The target is a bacterial protein of the AtpZ/AtpI family, and the chain used here may be only one domain of it.

Target sequence: MVATHLVGGIIAGTLVGYLFDQLFKTQPWGLIGGFFLGVIAGFKNAYAEMKKALEKQDGDTNPRP

The site is a long, mostly helical surface, rich in aliphatic and aromatic side chains and more polar toward the C-terminal end. The binder is a 93-residue minibinder that lays two helices against it.

Starting design: PPSLHIAMTIATLKIIAPLHRIIGRMQIDMVAGFKTKLLRKRLRRAEARGGEEVAEVERELAEVEREVEEGEAEVEAGVAITEAIVEELEAQQ

Predicted starting complex, target first:
Amino acid sequence: MVATHLVGGIIAGTLVGYLFDQLFKTQPWGLIGGFFLGVIAGFKNAYAEMKKALEKQDGDTNPRP
Amino acid sequence: PPSLHIAMTIATLKIIAPLHRIIGRMQIDMVAGFKTKLLRKRLRRAEARGGEEVAEVERELAEVEREVEEGEAEVEAGVAITEAIVEELEAQQ
Repeated sequence: MVATHLVGGIIAGTLVGYLFDQLFKTQPWGLIGGFFLGVIAGFKNAYAEMKKALEKQDGDTNPRP
Repeated sequence: PPSLHIAMTIATLKIIAPLHRIIGRMQIDMVAGFKTKLLRKRLRRAEARGGEEVAEVERELAEVEREVEEGEAEVEAGVAITEAIVEELEAQQ
């Protein structure tokens, strides 16, 4: 299972928005909205990845037995 | 009319494809650059301490490179999917 990637949010958001347009006939509003939401999710994932990198950097104080 | 909605969707997707590539690349570069900076700092410390951690840090740097390659593949896959949808819609016009 591939972990959530930085760009996967954009792809997923765009596809969901496209499907939303098909179901509700809101073309192209769902596509635009889905793309923007995907971009936001992608940057949120980027922040999470950078936070994980910081936690690894602090591993000297890792609480282990 | 339906043909107007399809034309607008095609135009939107044609704008989204290059934006997807640009934004996706920016996200990859942000994360990779940040991780690389942290790992280079850690590498210098490991070398100063007699090099016991150097192999681990080098392995983590290699992992960052692999993550960049995977991200680039995902960007191109997303662009390809978008372009395929545009081609399908153009065929319907």

All structures and binding outcomes described here are computed predictions, and none comes from a laboratory measurement. Each step applies one or two mutations to the template, meaning the best design so far, and is judged against it. Mutated residues always belong to the binder.

Step 1 combines His20 to Phe in the first helix with Gly71 to Ile in the second. The predicted effect on binding, judged against the template, is a reduction. In the template, His20 packs against the target's Ile10 and Ile11, while Gly71 only grazes the target's Val7. The variant has no reliable binding pose, so its new contacts cannot be read. Both replacements suit a greasy surface in principle, but both add bulk, and crowding at either position could be the cause. Neither is kept.

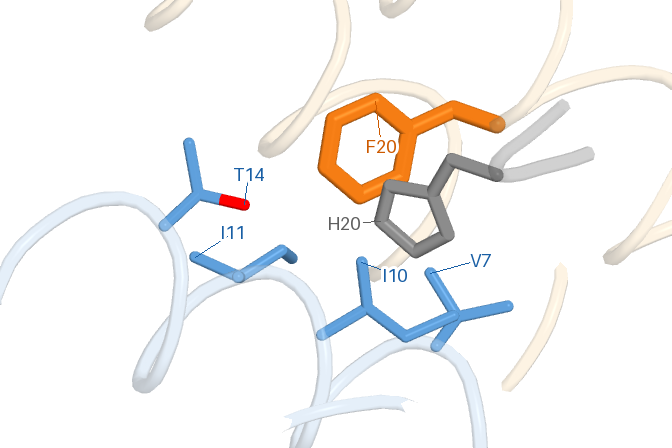
His20 to Phe near the target's Val7, Ile10, Ile11 and Thr14, with the old side chain in gray, the new one in orange and target residues in blue. Dashes in these pictures mark polar contacts in a single prediction; only those that persist from model to model count as bonds in the text.

Step 2 makes His5 to Pro, near the beginning of the first helix. Against the target, this form is predicted to perform on a par with the template. Histidine rests on Gln27 in a target loop, and proline does the same. Proline is often tolerated in a helix's first turn, where its missing backbone NH costs little, which may explain the even result. The template keeps His5.

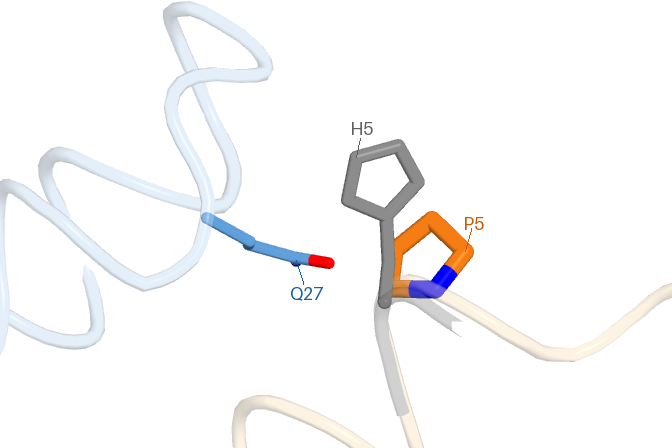
His5 to Pro beside the target's Gln27.

Step 3 pairs Lys35 to Val in the first helix with Glu70 to Tyr in the second. In the model, this variant looks like neither a better nor a worse binder than the template. Lys35 packs on the target's Glu49 and Ala53 and forms a salt bridge with Glu49, whereas valine only brushes Ala53. Position 70 makes no lasting target contact with either side chain. Elsewhere, the binder's Val31 loses Glu49, while its Glu67 gains packing on the target's Met1 and a hydrogen bond to the Ala3 backbone. The salt bridge may be worth little, or these gains may offset its loss. The template is unchanged.

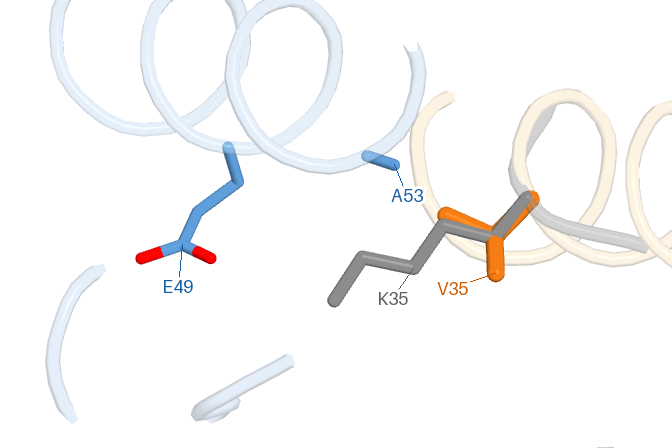
Lys35 to Val with the target's Glu49 and Ala53.

In step 4, the binder is altered by Glu87 to Ala, late in the second helix. Its predicted grip on the target stays as it was. Neither side chain makes a steady contact with the target, and both favor a helix, so there is probably little to gain or lose here. Glu87 stays.

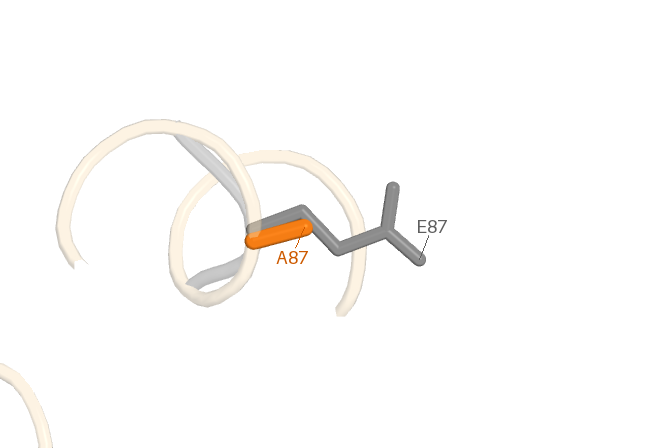
Glu87 to Ala, with no target residue near enough to be drawn.

Step 5 brings Ile28 to Val and Val31 to Arg, both in the first helix. With these in place, the binder is predicted to underperform the template. Ile28 packs on the target's Val7, and Val31 sits among the target's Leu6, Ala46 and Glu49. No dependable pose emerges for the variant. Arginine might seem a good partner for Glu49, but it also puts a long, charged side chain into a partly nonpolar space that holds a compact valine. That is a plausible cause, though shortening residue 28 could also contribute. Both mutations are dropped.

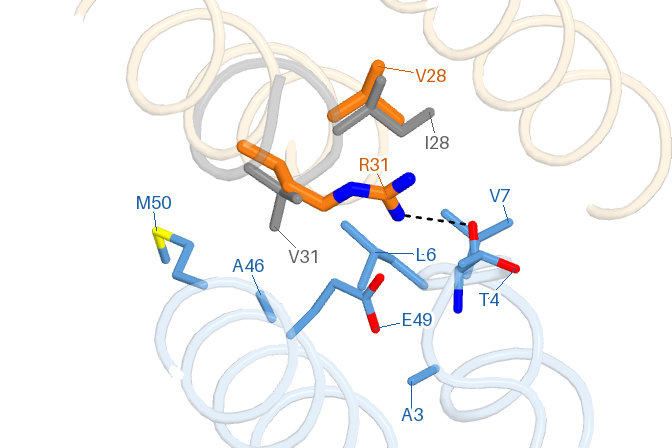
Val31 to Arg and Ile28 to Val, with target residues including Leu6, Val7, Ala46 and Glu49.

Step 6 combines Gly24 to Tyr with Phe34 to Ile, again in the first helix. The computed effect on binding, relative to the template, is a reduction. Gly24 lies just within reach of the target's Val7 and Ile10, and Phe34 packs on the target's Met50 and Leu54. The variant cannot be placed on the target with confidence. A tyrosine ring may not fit where glycine allows a close approach, and isoleucine offers less reach and surface than phenylalanine, but the two effects cannot be separated. The template stands.

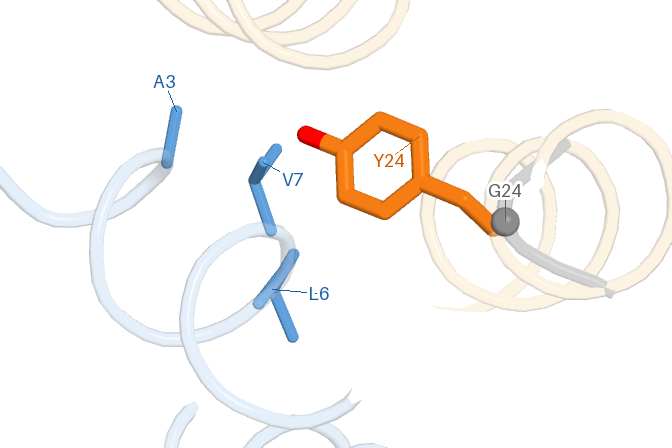
Gly24 to Tyr near the target's Ala3, Leu6 and Val7.

Step 7 makes Ile6 to Leu and Val31 to Asp in the first helix. Against the target, this form is expected to perform worse than the template. The binder's Ile6 hardly reaches the target's Gln27, and leucine is a conservative replacement. Aspartate at 31, by contrast, would bring a negative charge next to the target's Leu6, Ala46 and the equally negative Glu49. Again the pose is too uncertain to read. Variants with either charge at 31 have now fared worse, which suggests that this spot prefers a nonpolar residue, although neither mutation is tested alone. Nothing is carried forward.

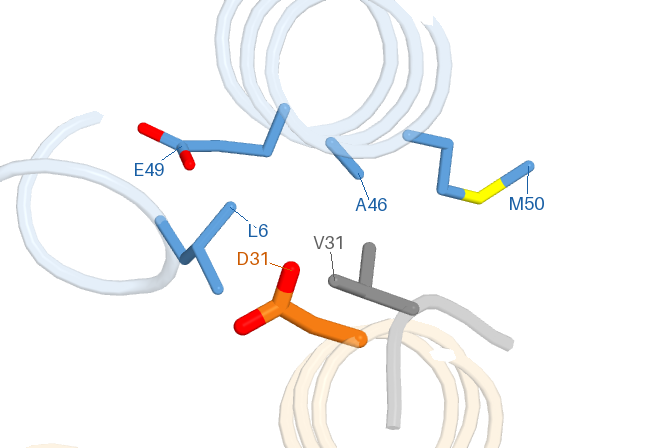
Val31 to Asp among the target's Leu6, Ala46, Glu49 and Met50.

Step 8 makes Gly78 to Asp in the second helix. In the model, this variant looks like a better binder than the template. Glycine makes only glancing contact with the target's Ile11, whereas aspartate packs against it. An acid is not an obvious partner for isoleucine, and no salt bridge or hydrogen bond to the target appears. The benefit may come from filling a small gap with a short side chain, or from steadying the helix by replacing a flexible glycine. The design with Asp78 becomes the template.

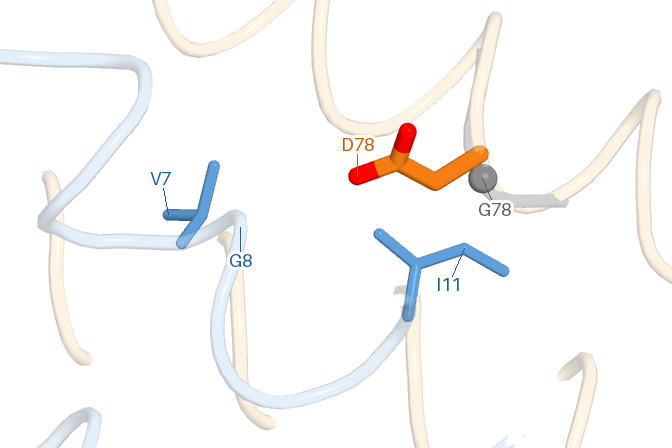
Gly78 to Asp with the target's Val7, Gly8 and Ile11.

In step 9, the binder is altered by Thr12 to Ser in the first helix and Glu74 to Tyr in the second. Its predicted grip on the target is thereby loosened. Thr12 packs on the target's Pro28 and Leu31, and serine, a methyl group smaller, scarcely reaches them. Tyr74 keeps the glutamate's contacts with the target's Thr4 and Val7 and adds Ile11. Elsewhere, the binder's His20 gains a hydrogen bond to the target's Thr14 and packs on Thr14 and Phe35. At the same time, the binder's Lys35 loses the target's Ala53, and its Ile85 loses Tyr18. The lost methyl may matter, or the tyrosine may shift the binder at the expense of distant contacts. Neither mutation is kept.

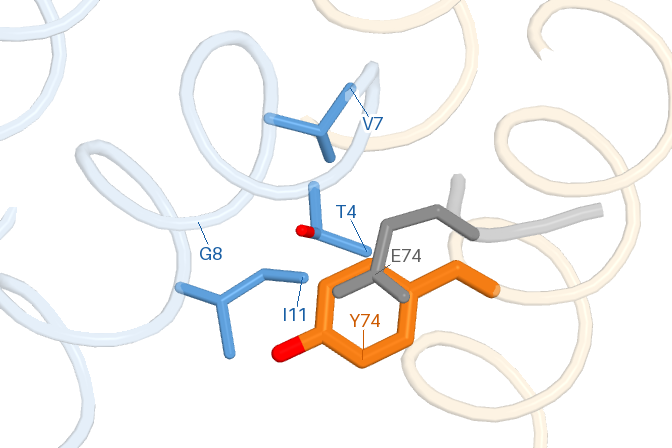
Glu74 to Tyr with the target's Thr4, Val7, Gly8 and Ile11.

Step 10 brings Ile28 to Met in the first helix and Glu70 to Thr in the second. With these in place, the binder is computed to underperform the template. Methionine keeps the contact with the target's Val7 and extends to Ala3. Glu70 skims the target's Met1 and Ala3, and threonine skims only Ala3. The binder's His20 gains packing on the target's Thr14, while its Leu38 loses a backbone hydrogen bond with the target's Gln57. These modest shifts do not clearly explain the result. The template keeps Ile28 and Glu70.

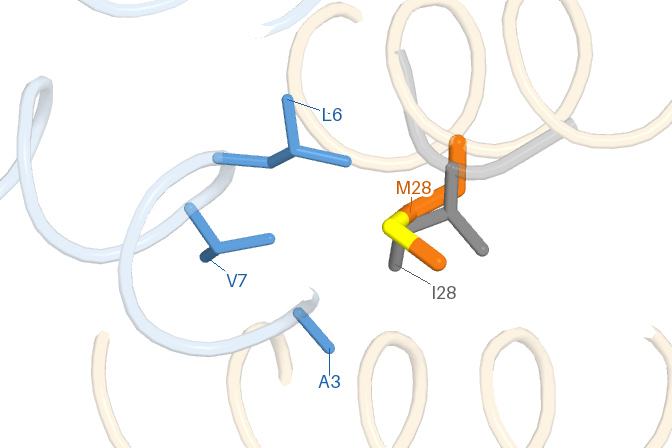
Ile28 to Met beside the target's Ala3, Leu6 and Val7.

Step 11 combines Met8 to Ala with Leu13 to Glu, both early in the first helix. The predicted effect on binding, judged against the template, is a reduction. Met8 packs on the target's Pro28, a contact that alanine does not sustain. Glu13 still lies against the target's Leu31, as leucine does, but brings a carboxylate to a hydrocarbon surface. Either mutation could weaken the nonpolar packing at this end of the interface. Both are discarded.

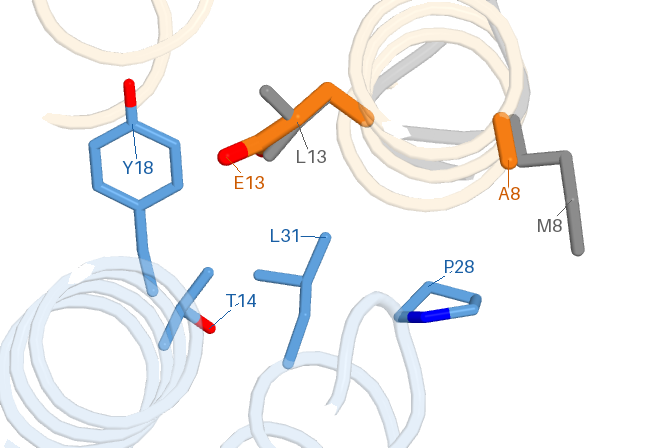
Leu13 to Glu and Met8 to Ala, with the target's Thr14, Tyr18, Pro28 and Leu31.

Step 12 makes Glu67 to Trp and Ile85 to Leu in the second helix. Against the target, this form is predicted to perform better than the template. Glu67 has only marginal contact with the target's Ala3. Tryptophan packs on the target's Val2, Ala3 and Leu6 and hydrogen-bonds to the Met1 backbone, a good match for a broad ring that also carries an NH donor. Leu85 packs on the target's Tyr18, as isoleucine does. The binder's Gln27 also gains a hydrogen bond to the backbone of the target's Val39. The contacts point toward tryptophan, but leucine's share is not isolated. Both mutations enter the template.

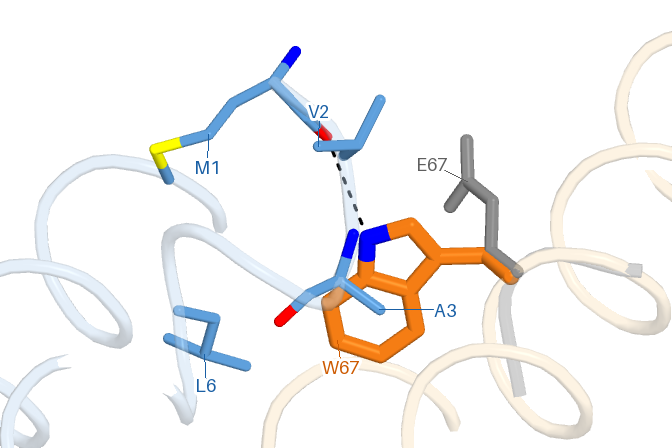
Glu67 to Trp with the target's Met1, Val2, Ala3 and Leu6.

Step 13 makes Ile28 to Tyr in the first helix. In the model, this variant looks like neither a better nor a worse binder than the template. Tyrosine keeps the target's Val7 and adds Leu6, and the binder's Glu74 gains packing and a hydrogen bond with the target's His5. In exchange, the binder's Ile23 loses the target's Ile10, and Trp67 loses both its Met1 hydrogen bond and its packing on Val2. The ring appears to fit by rearranging nearby contacts, with no net benefit. Ile28 stays.

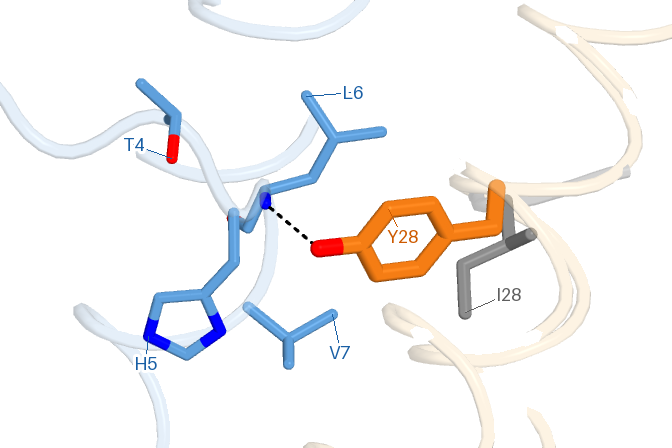
Ile28 to Tyr near the target's Thr4, His5, Leu6 and Val7.

In step 14, the binder is altered by Ile16 to Phe in the first helix and Ile81 to Glu in the second. Its predicted grip on the target is thereby greatly loosened. Phe16 keeps the isoleucine's contacts with the target's Leu31 and Phe35 and adds Ile32. Ile81 packs on the target's Ile11, whereas glutamate only grazes Ile11 and Leu15. The binder's Leu89 gains the target's Tyr18, but its Leu19 loses Phe35, and the hydrogen bonds from its Gln27 and Trp67 to the target backbone both disappear. The larger ring may pry the surfaces apart, and a charge beside aliphatic residues is probably costly, so either could be responsible. The template is unchanged.

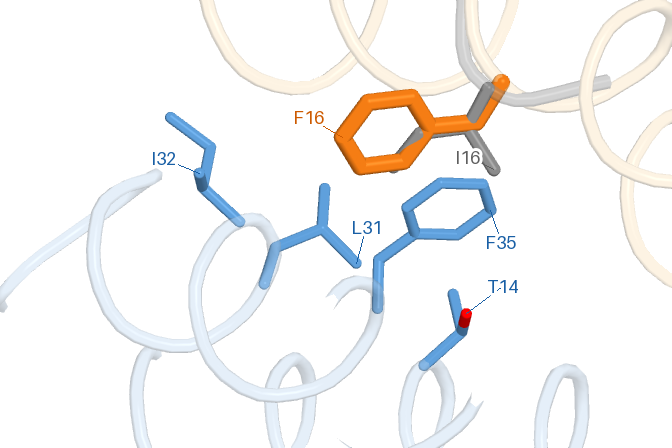
Ile16 to Phe with the target's Thr14, Leu31, Ile32 and Phe35.

Step 15 brings Gly71 to Ser and Ile81 to Thr, both in the second helix. With these in place, the binder is predicted to match the template. Gly71 lightly touches the target's Ala3 and Val7, and serine holds no steady contact. Thr81 preserves the packing on the target's Ile11, perhaps because it is branched and uncharged like isoleucine. The binder's Trp67 loses its contacts with the target's Met1, Val2 and Ala3 without an evident penalty, which suggests that these are not essential. Neither mutation is adopted.

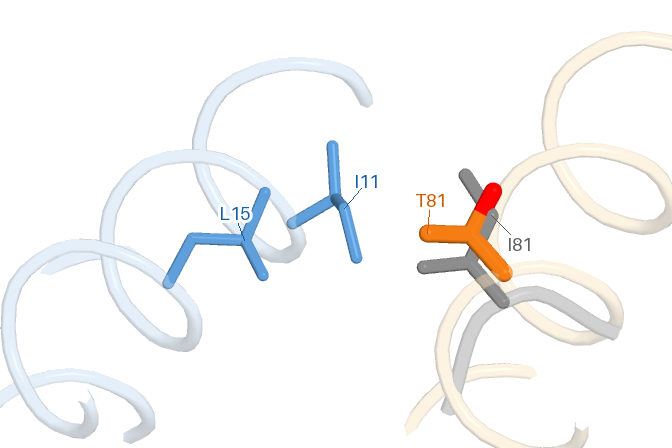
Ile81 to Thr beside the target's Ile11 and Leu15.

Step 16 combines His5 to Pro with Arg49 to Ala, at opposite ends of the first helix. The computed effect on binding, judged against the template, is an improvement. Proline packs on the target's Gln27 just as histidine does, and position 49 has no stable target contact before or after, so the contacts do not explain the gain. His5 to Pro alone is neutral in step 2, which hints at a role for Ala49, but that comparison uses an earlier template and Arg49 to Ala is not tested alone. Both mutations enter the template.

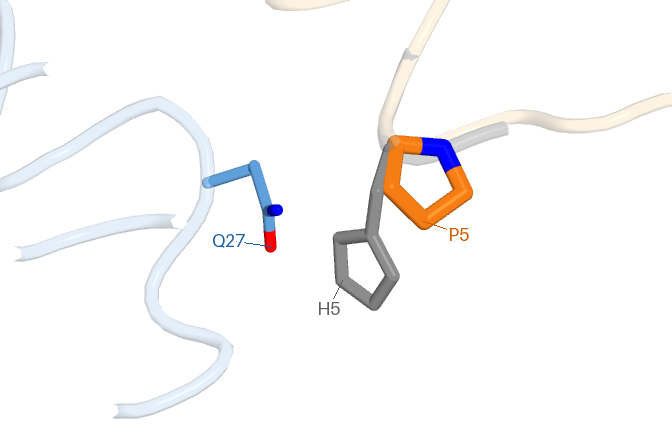
His5 to Pro next to the target's Gln27.

Step 17 makes Ile28 to Tyr in the first helix and Val75 to Ile in the second. Against the target, this form is expected to perform on a par with the template. Tyrosine again adds the target's Leu6 to its contact with Val7, and Ile75 packs on Val7 as valine does. Elsewhere, the binder's Lys35 loses packing on the target's Glu49, Arg45 loses Thr61, and Trp67 loses Ala3. As in step 13, extra bulk around Val7 seems only to trade one contact for another. The template stays as it is.

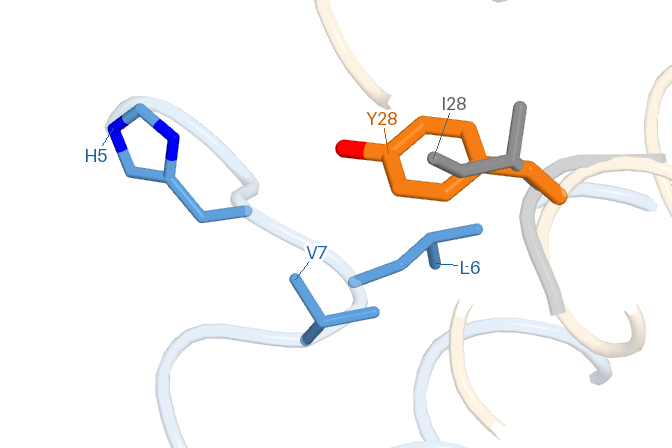
Ile28 to Tyr with the target's His5, Leu6 and Val7.

The best design overall is the template from step 16, which carries His5 to Pro, Arg49 to Ala, Glu67 to Trp, Gly78 to Asp and Ile85 to Leu. It is predicted to bind far better than the starting design, and its interface is modelled with confidence.

Final design: PPSLPIAMTIATLKIIAPLHRIIGRMQIDMVAGFKTKLLRKRLRRAEAAGGEEVAEVERELAEVERWVEEGEAEVEADVAITEALVEELEAQQ

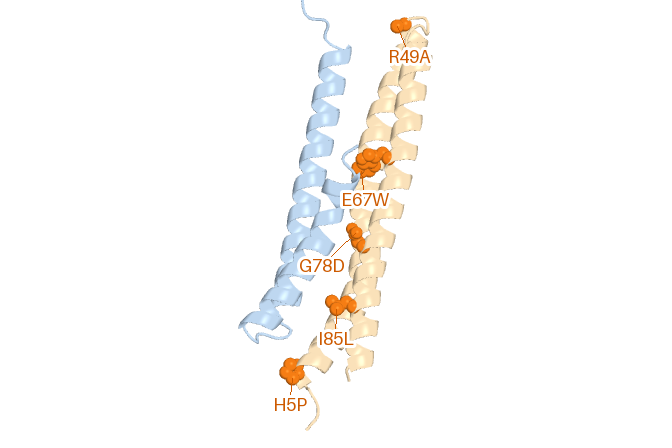
The whole final complex, with the target in pale blue, the binder in pale orange and the side chains that differ from the start as orange spheres.

The predictions favor a long, closely fitted, mostly nonpolar face against this target. In the binder's first helix, Met8, Thr12, Leu13, Ile16 and Leu19 cover the target's Pro28, Leu31 and Phe35. His20 and Ile23 meet the target's Ile10, and Ile23, Met26, Gln27 and Met30 gather around its Phe43, with Gln27 also hydrogen-bonding to the Val39 backbone. Further along, the models support a compact nonpolar residue at 31, near the target's Leu6 and Ala46, and large hydrophobic ones at 34 and 38, over Met50 and Leu54. Salt bridges lie toward the polar end, from the binder's Lys35 to the target's Glu49 and from Arg42 to Asp60, though the first appears replaceable.

In the second helix, the predictions favor a short side chain over glycine at 78, against the target's Ile11, which is the one gain traced to a single mutation. They also support tryptophan at 67 by the target's Ala3 and Leu6, aliphatic residues at 75 and 85 against Val7 and Tyr18, and an uncharged, branched residue at 81.

The models argue against new charges at binder positions 13, 31 and 81, extra bulk at 16, 20, 24 and 71, and trimming at 8, 12 and 34. These cautions come from paired mutations, so each is provisional. Enlarging residue 28 brings no predicted gain, and in general a new contact is a poor guide to improvement when it comes with losses elsewhere along the interface.